Client: What is the target, and where is its site?

Consultant: It is the UPF0235 protein MBHS_01059 from Candidatus Venteria ishoeyi, possibly just one domain. The site combines hydrophobic helix and strand residues with charged loops.

Client: The target sequence is: MLLQVQIQPRASRDEIVGEIATEQGPRLKIRITAPPIDGKANAHLRKLLAKIFGIAKTRIHIINGETSRNKRLRICAPKKLPEDIQKE

The starting nanobody, numbered sequentially, is: QVQLQESGGGLVAAGGSLRLSCAASGNTSRIVMFGWYRQAPGKERELVASIFGLSVTDYADSVKGRFTISRDNAKNTVYLAMASLKPEDTAVYYCAAVGTYHSPDDPPVLRVSLYWGQGTQVTVSS

This is the structural model for those sequences.
Amino acid sequence: MLLQVQIQPRASRDEIVGEIATEQGPRLKIRITAPPIDGKANAHLRKLLAKIFGIAKTRIHIINGETSRNKRLRICAPKKLPEDIQKE
Amino acid sequence: QVQLQESGGGLVAAGGSLRLSCAASGNTSRIVMFGWYRQAPGKERELVASIFGLSVTDYADSVKGRFTISRDNAKNTVYLAMASLKPEDTAVYYCAAVGTYHSPDDPPVLRVSLYWGQGTQVTVSS
């Protein structure tokens, strides 16, 4: 699947904010705690999305916008949604 | 705390169409993804469609081109439009939702929870 995002770095917490309209079409706005240094921001974004999709980070690829707040990602879709951490 | 209620199931002839609905209530602002699962008698539950955000969709190969998932964020409702139904589509269909929350840690850690509906029966006759 293809995902278009706009990241907001240096946020106080990670957050999936919601879809925003842009001139290039809709983008999902995502706040991340990582600094706006693209290597760190990109690694953090992949880790966050891996958690939300319940997949390995290696199944998440930034295909456009590696140095931009506006990014396009390819995500190799899971066969199941992520499950809760169960508490004893 | 999210509650999901499916509706729209029933009996339909092969080649027919149905539209399932899943209404979400509770802390719905934190839902980032919905999915439709199905479980036929004697089989494992399988994910057939998912929607991330409002428009990023994925489908199991067995339903691709026939099923369409969509979301009305204002109504907190997700839909599964099913067309060209086959007897093999007979199953109990379950709505599921992925919600996020933050741990009480400093800094807060984003976590996920999975919520389930009760299920609605879809039966496709030959």
């Amino acid at each position: 699947m293809l995902l278009q995002v706009q990241i907001q770095p240096r946020a106080s917490r990670d957050e999936i904010v919601g879809e925003i309209a842009t001139e290039q079409g809709p983008r999902l706005k995502i706040r991340i705690t990582a600094p706006p240094i693209d290597g760190k921001a990109n690694a953090h974004l992949r880790k966050l999305l891996a958690k939300i999709f319940g997949i390995a980070k290696t199944r998440i690829h930034i295909i456009n916008g590696e140095t931009s707040r506006n990014k396009r990602l390819r995500i190799c879709a899971p066969k199941k949604l992520p499950e809760d951490i169960q508490k004893e | 705390q999210v509650q999901l209620q499916e509706s729209g199931g029933g009996l339909v002839a092969a080649g027919g169409s149905l539209r399932l609905s899943c209404a979400a209530s509770g802390n719905t602002s934190r839902i980032v993804m919905f999915g439709w699962y199905r479980q036929a008698p004697g089989k494992e539950r399988e994910l057939v469609a998912s929607i991330f955000g409002l428009s990023v969709t994925d489908y199991a190969d067995s339903v691709k081109g026939r099923f369409t998932i969509s979301r009305d964020n204002a109504k907190n409702t997700v839909y599964l439009a099913m067309a060209s139904l086959k007897p093999e589509d007979t199953a109990v269909y379950y709505c599921a939702a992925v919600g996020t929350y933050h741990s009480p840690d400093d800094p807060p850690v984003l976590r996920v929870s999975l919520y389930w509906g009760q299920g609605t029966q879809v039966t496709v006759s030959s």

Consultant: All structures and binding changes here are computed, with nothing measured in a lab. Each variant is built on the best design so far and compared with it.

Client: Is G35->E + H102->R + L114->Y likely to gain or lose affinity?

Consultant: Likely to lose a great deal. Originally, binder G35 grazes target L81, H102 lies against target R13, and L114 covers target L81, P82 and E83. The variant has no reliable pose, so the cause is unclear.

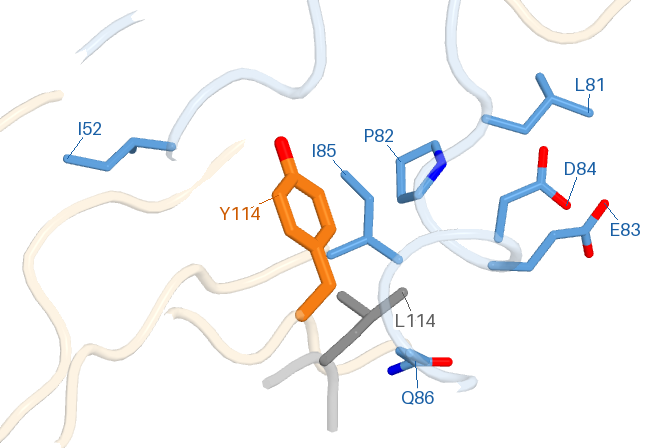
L114->Y near target L81, P82 and E83, with the old side chain gray, the new one orange and target residues blue. In every panel, a dashed line is a polar contact in that particular model; the text counts only contacts that most of the models share.

Client: Does V56->I + D58->Y + L110->I weaken or strengthen binding?

Consultant: It is predicted to weaken it greatly. In CDR2, position 56 trades target M1 for L3 and L28, and 58 loses target A77. CDR3's I110 keeps the leucine's contacts. Binder L47 and V98 lose target L81 and P82 respectively, suggesting a disturbed fit.

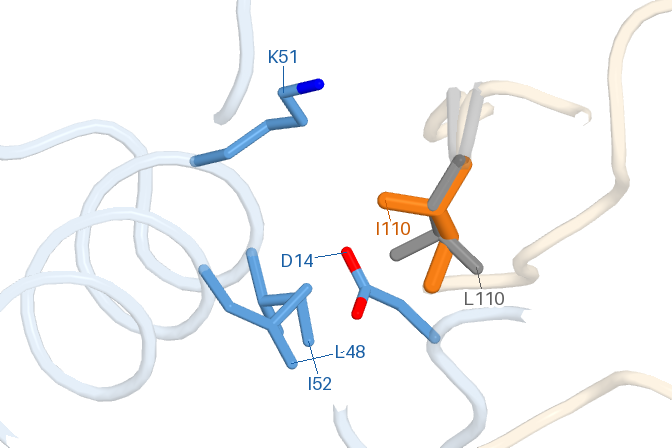
L110->I beside target D14, L48, K51 and I52.

Client: Could F34->I + H102->K + L114->E cost the binder some grip?

Consultant: Yes, the modelled grip loosens sharply, with no dependable pose. Binder F34 only brushes target L81. The new charges might be repelled, K102 by target R13 and E114 by target E83 and D84, but neither is tested alone.

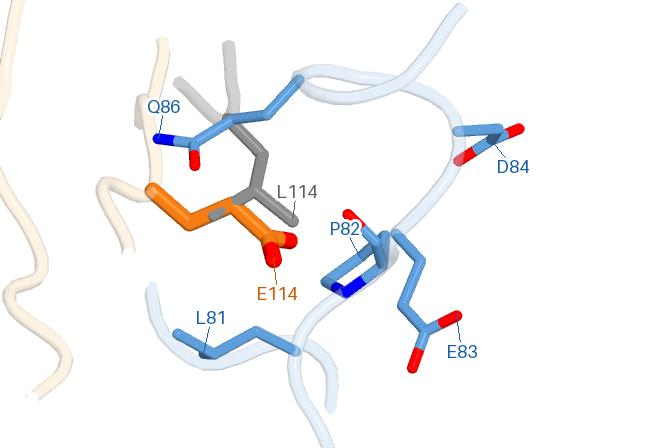
L114->E near target L81, E83 and D84.

Client: Could L54->I + D58->Y + A96->I give a tighter hold?

Consultant: No, the expected hold is far looser. Beforehand, binder L54 meets target E19, D58 meets target M1 and A77, and A96 skims target L81. No clear pose emerges to explain the loss.

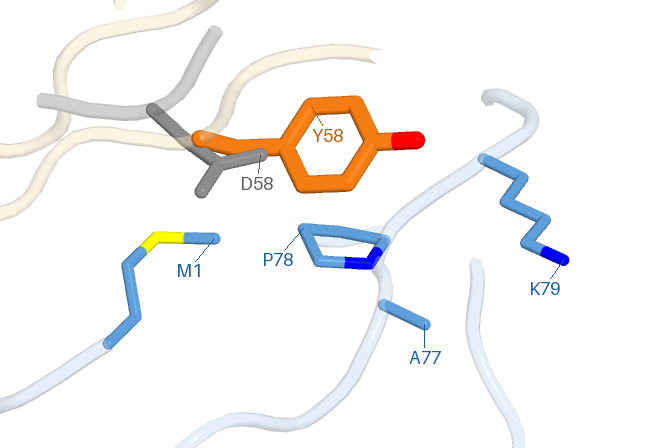
D58->Y near target M1 and A77.

Client: Should L54->I + T100->L gain or lose affinity?

Consultant: It is predicted to lose heavily. Binder L54 rests on target E19, while CDR3's T100 has no lasting contact. The variant's placement is uncertain, leaving the loss unexplained.

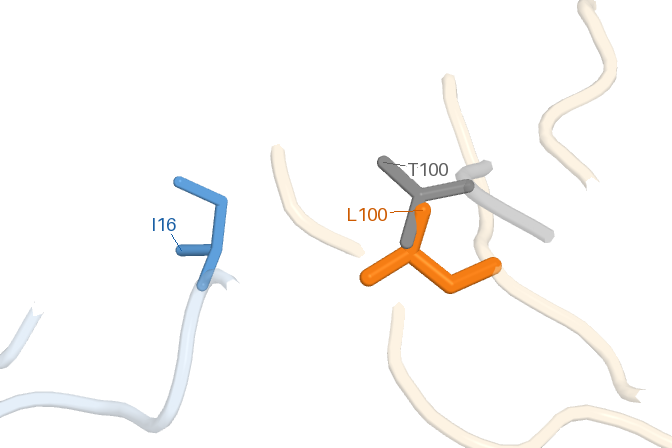
T100->L near target I16, overlaid on the earlier design's pose.

Client: Does V98->R + S103->A weaken or strengthen binding?

Consultant: It strengthens predicted binding, and both mutations carry forward. CDR3's position 98 leaves target L81 and P82 to brush I52, F53, G54 and I85, while 103 makes no stable contact either way. The pose shifts: binder P108 gains target R13 and V112 gains target K51, though binder M33 and Y37 lose contacts. The new seating may explain the gain.

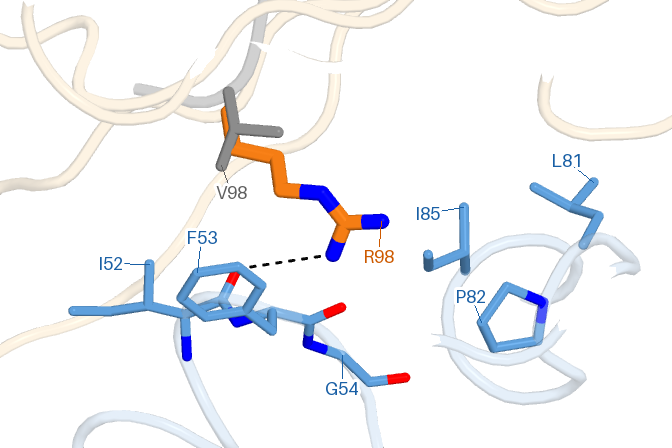
V98->R among target I52, F53, L81 and I85.

Client: Could L54->I + H102->R cost some grip?

Consultant: Yes, a great deal, by prediction. Binder I54 now grazes target E19. R102 keeps histidine's hydrogen bond to the target D14 backbone but brings positive charge beside target R13, which also loses binder P108. Repulsion is a plausible cause.

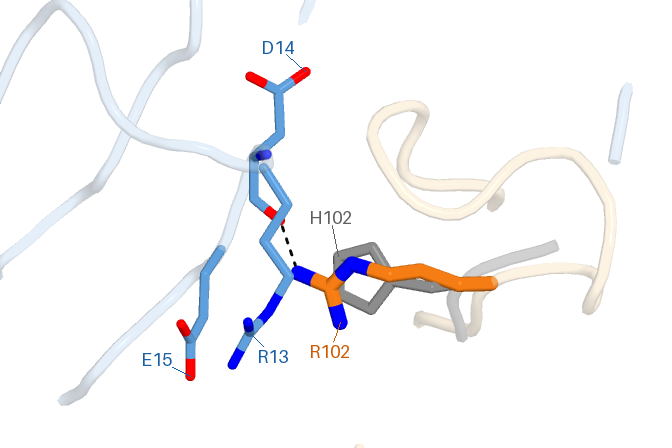
H102->R beside target R13 and D14.

Client: Could F52->W + S55->K + R98->Y tighten the hold?

Consultant: No, the computed hold is much looser, without a trustworthy pose. Binder F52 sits against target L3, L28 and F53, where tryptophan may be too bulky. The variant also replaces S55, which hydrogen-bonds to target E19, and R98, so blame is uncertain.

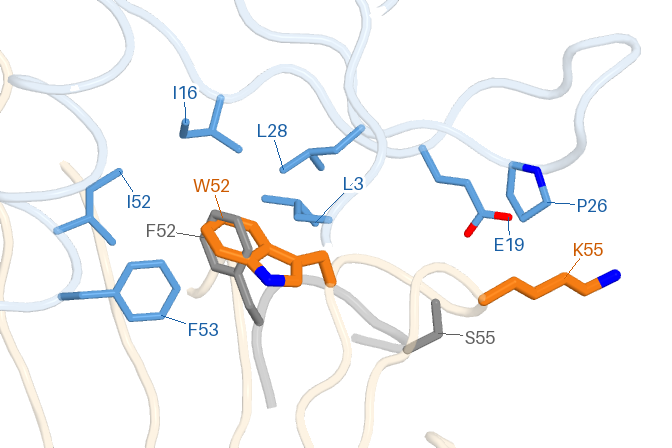
F52->W + S55->K near target L3, E19, L28 and F53.

Client: Is R30->Y + R98->M + V112->D likely to gain or lose affinity?

Consultant: Likely to lose substantially, and no pose is convincing. Replacing binder R30 removes a like charge near target R13, but R98 goes too. Aspartate may also suit poorly where binder V112 touches target K51 and hydrophobic I52.

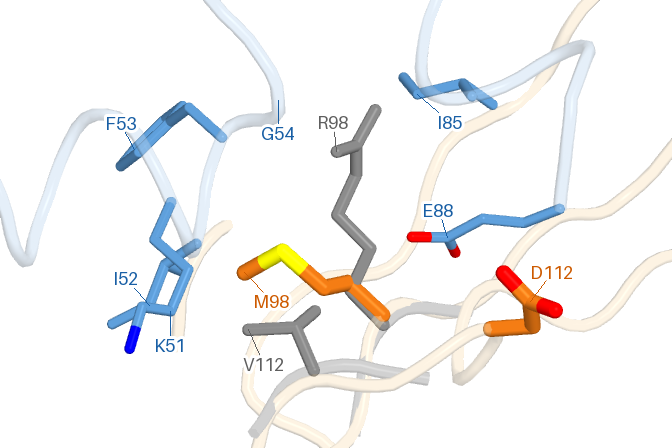
R98->M + V112->D near target K51, I52 and F53, overlaid on the earlier design's pose.

Client: Does F52->V + D58->R + L110->F weaken or strengthen binding?

Consultant: Predicted binding weakens markedly. Binder R58 trades target M1 for backbone hydrogen bonds to A77 and P78, and F110 adds packing against target K51 and I52. However, the smaller V52 loses target L3 and L28, which may outweigh those additions.

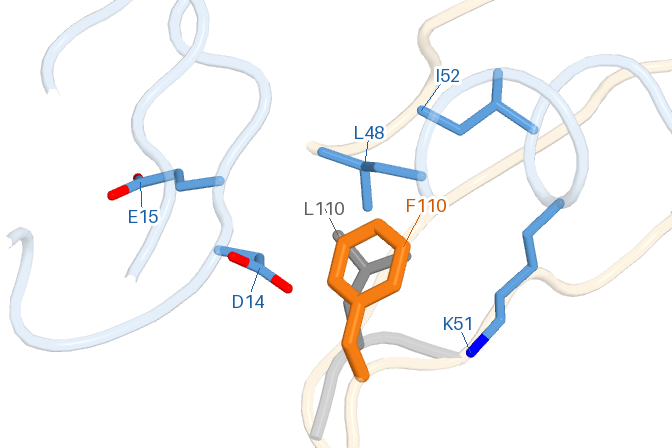
L110->F beside target D14, L48, K51 and I52.

Client: Could F34->M + G99->A + L114->R cost some grip?

Consultant: No, the modelled grip stays about the same, and the mutations are not kept. Binder positions 34 and 99 make no lasting contact. Position 114 swaps packing against target I85 for a salt bridge with E83, perhaps an even trade.

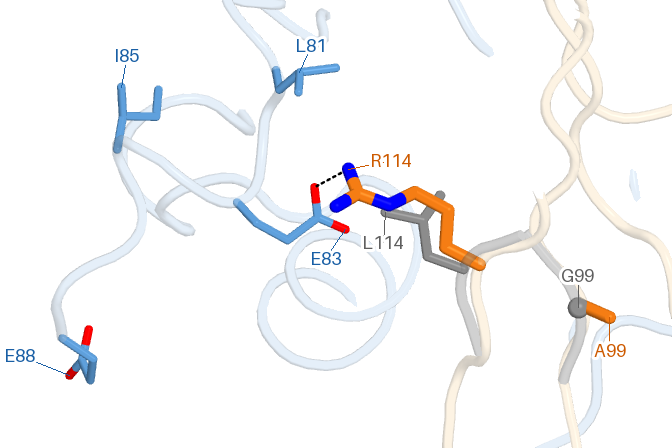
L114->R + G99->A near target E83 and I85.

Client: Could F52->V + S55->H + R98->V give a tighter hold?

Consultant: No, a far looser one is expected, with no reliable pose. Removing the binder's ring against target L3 and L28, its hydroxyl at target E19 and its arginine near target F53 could each contribute.

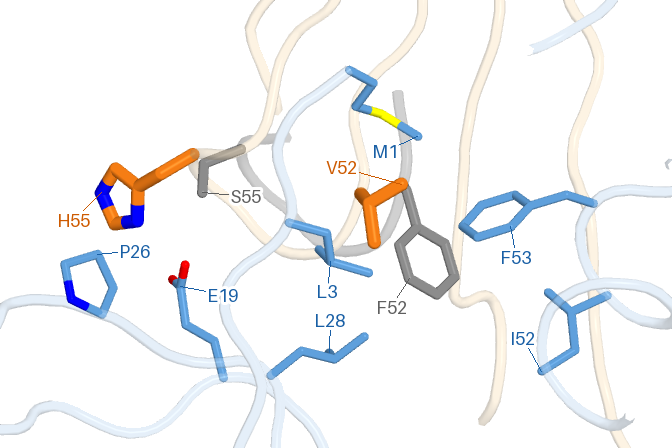
F52->V + S55->H near target L3, E19, L28 and F53.

Client: Is P108->V likely to gain or lose affinity?

Consultant: Likely to gain, and it joins the best design so far. In CDR3, proline leans on target R13, whereas valine touches target T33 and forms a backbone-to-backbone hydrogen bond with D14. Proline lacks a backbone NH, so supplying one may be what helps.

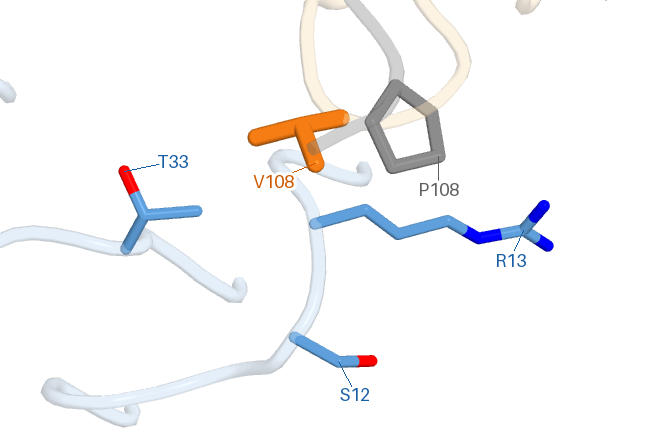
P108->V near target S12, R13 and T33.

Client: Does S55->G weaken or strengthen binding?

Consultant: It weakens it in the prediction. Binder S55 lightly touches target E19, and glycine loses that contact, although neighboring L54 gains target E19, R27 and L28. The missing hydroxyl or a floppier CDR2 could be responsible.

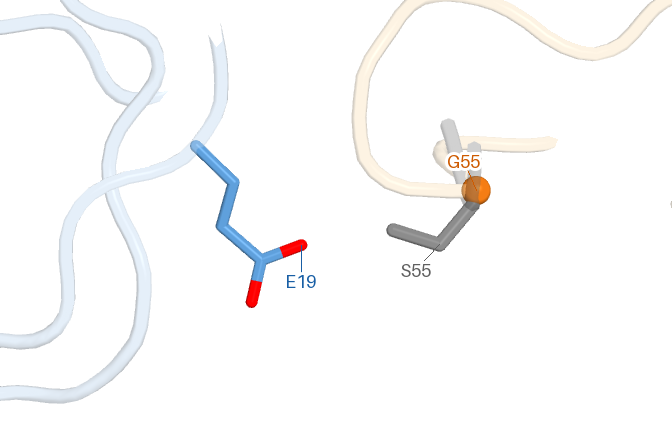
S55->G beside target E19.

Client: Could L54->I + L114->T cost some grip?

Consultant: Yes, the computed grip loosens. Binder I54 skims target E19, and T114 still meets target I85, though framework Y37 loses it. The smaller, more polar threonine may cover that hydrophobic spot less well.

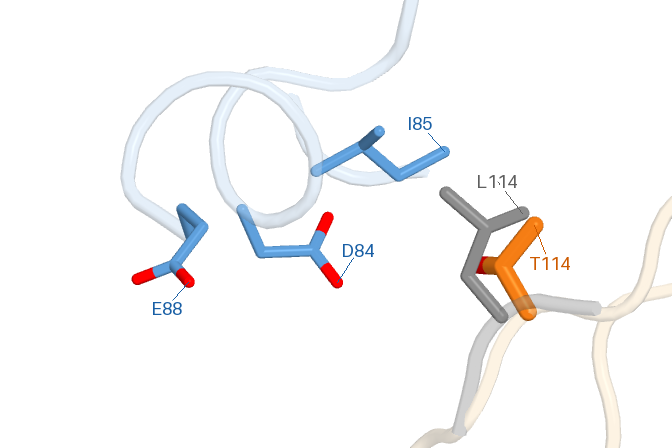
L114->T near target D84, I85 and E88.

Client: Could R98->F + H102->Y + V108->P tighten the hold?

Consultant: No, the predicted hold is far looser, with no dependable pose. In the best design so far, binder R98 hydrogen-bonds to the target F53 backbone and salt-bridges to D84, while H102 and V108 both bond to the target D14 backbone. The variant probably disrupts this polar network.

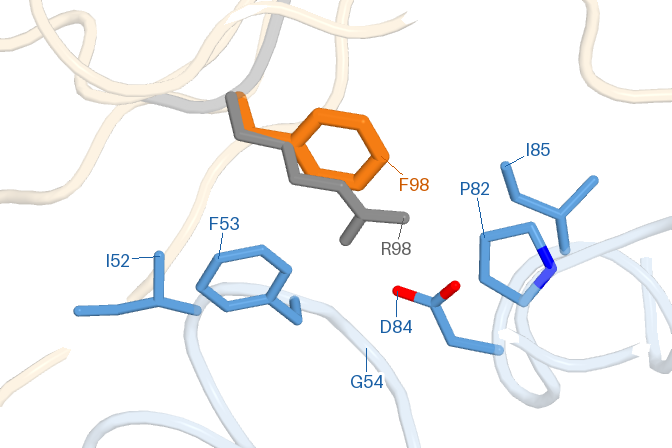
R98->F near target F53 and D84, overlaid on the earlier design's pose.

Client: Should M33->L + S50->L + L54->I gain or lose affinity?

Consultant: It is expected to gain, and all three carry forward. CDR1's position 33 keeps target F53. In CDR2, position 50 goes from grazing target M1 to packing against M1 and F53, I54 settles on target E19, and F52 gains target M1 and L49. A fuller hydrophobic cluster is a plausible reason, though no mutation is isolated.

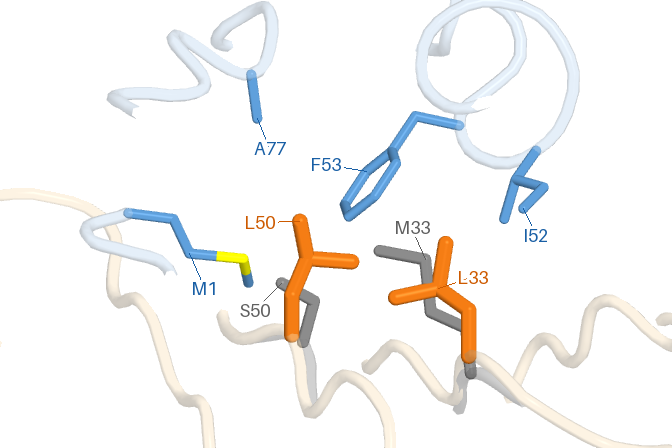
S50->L + M33->L near target M1, I52 and F53.

Client: Does V56->K weaken or strengthen binding?

Consultant: It greatly weakens predicted binding. Valine nestles against target M1 and L3, whereas lysine only brushes M1, L2 and L3. Binder L50 loses target M1 and F52 loses target L49, suggesting that a long, charged side chain unsettles the cluster.

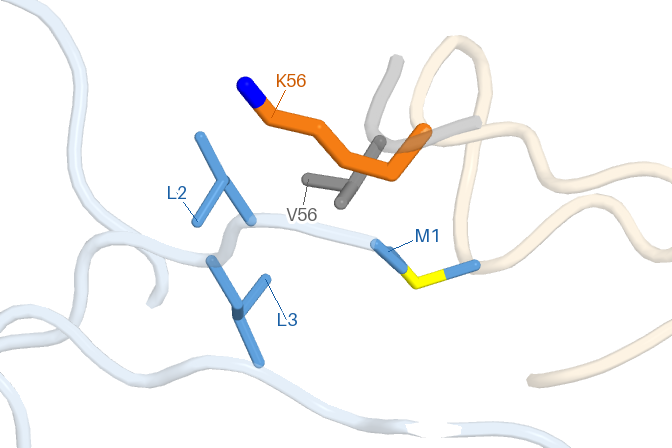
V56->K beside target M1, L2 and L3.

Client: Which design is best overall?

Consultant: The one carrying M33->L + S50->L + L54->I + V98->R + S103->A + P108->V, predicted to bind far better than the start, with a confidently modelled interface.

Its sequence is: QVQLQESGGGLVAAGGSLRLSCAASGNTSRIVLFGWYRQAPGKERELVALIFGISVTDYADSVKGRFTISRDNAKNTVYLAMASLKPEDTAVYYCAARGTYHAPDDPVVLRVSLYWGQGTQVTVSS

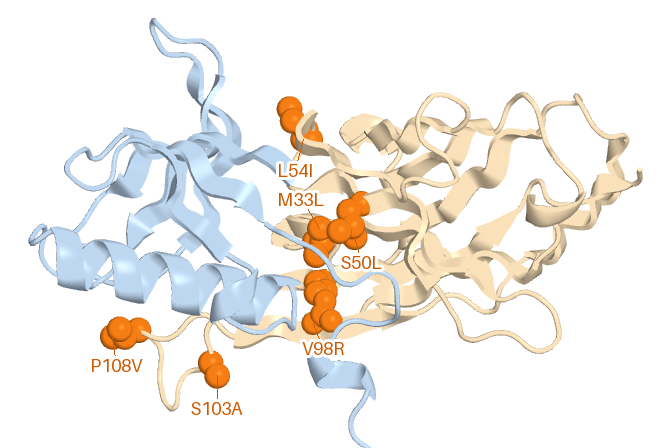
The final complex, target pale blue and binder pale orange, with side chains that differ from the start as orange spheres.

Client: What does this target want from a binder?

Consultant: The predictions favor hydrophobic binder residues L33, L50, F52 and V56 over target M1, L3, L28, L49 and F53, with a small polar S55 at target E19. In CDR3, they favor R98 near target D84, H102 and a non-proline 108 bonding to the target D14 backbone, and aliphatic L110 and V112 against the target helix spanning L48 to I52.

They disfavor lysine at binder position 56 and glycine at 55. Less certainly, since those mutations come in groups, they argue against resizing binder F52, replacing R98, or putting a positive charge at 102 beside target R13.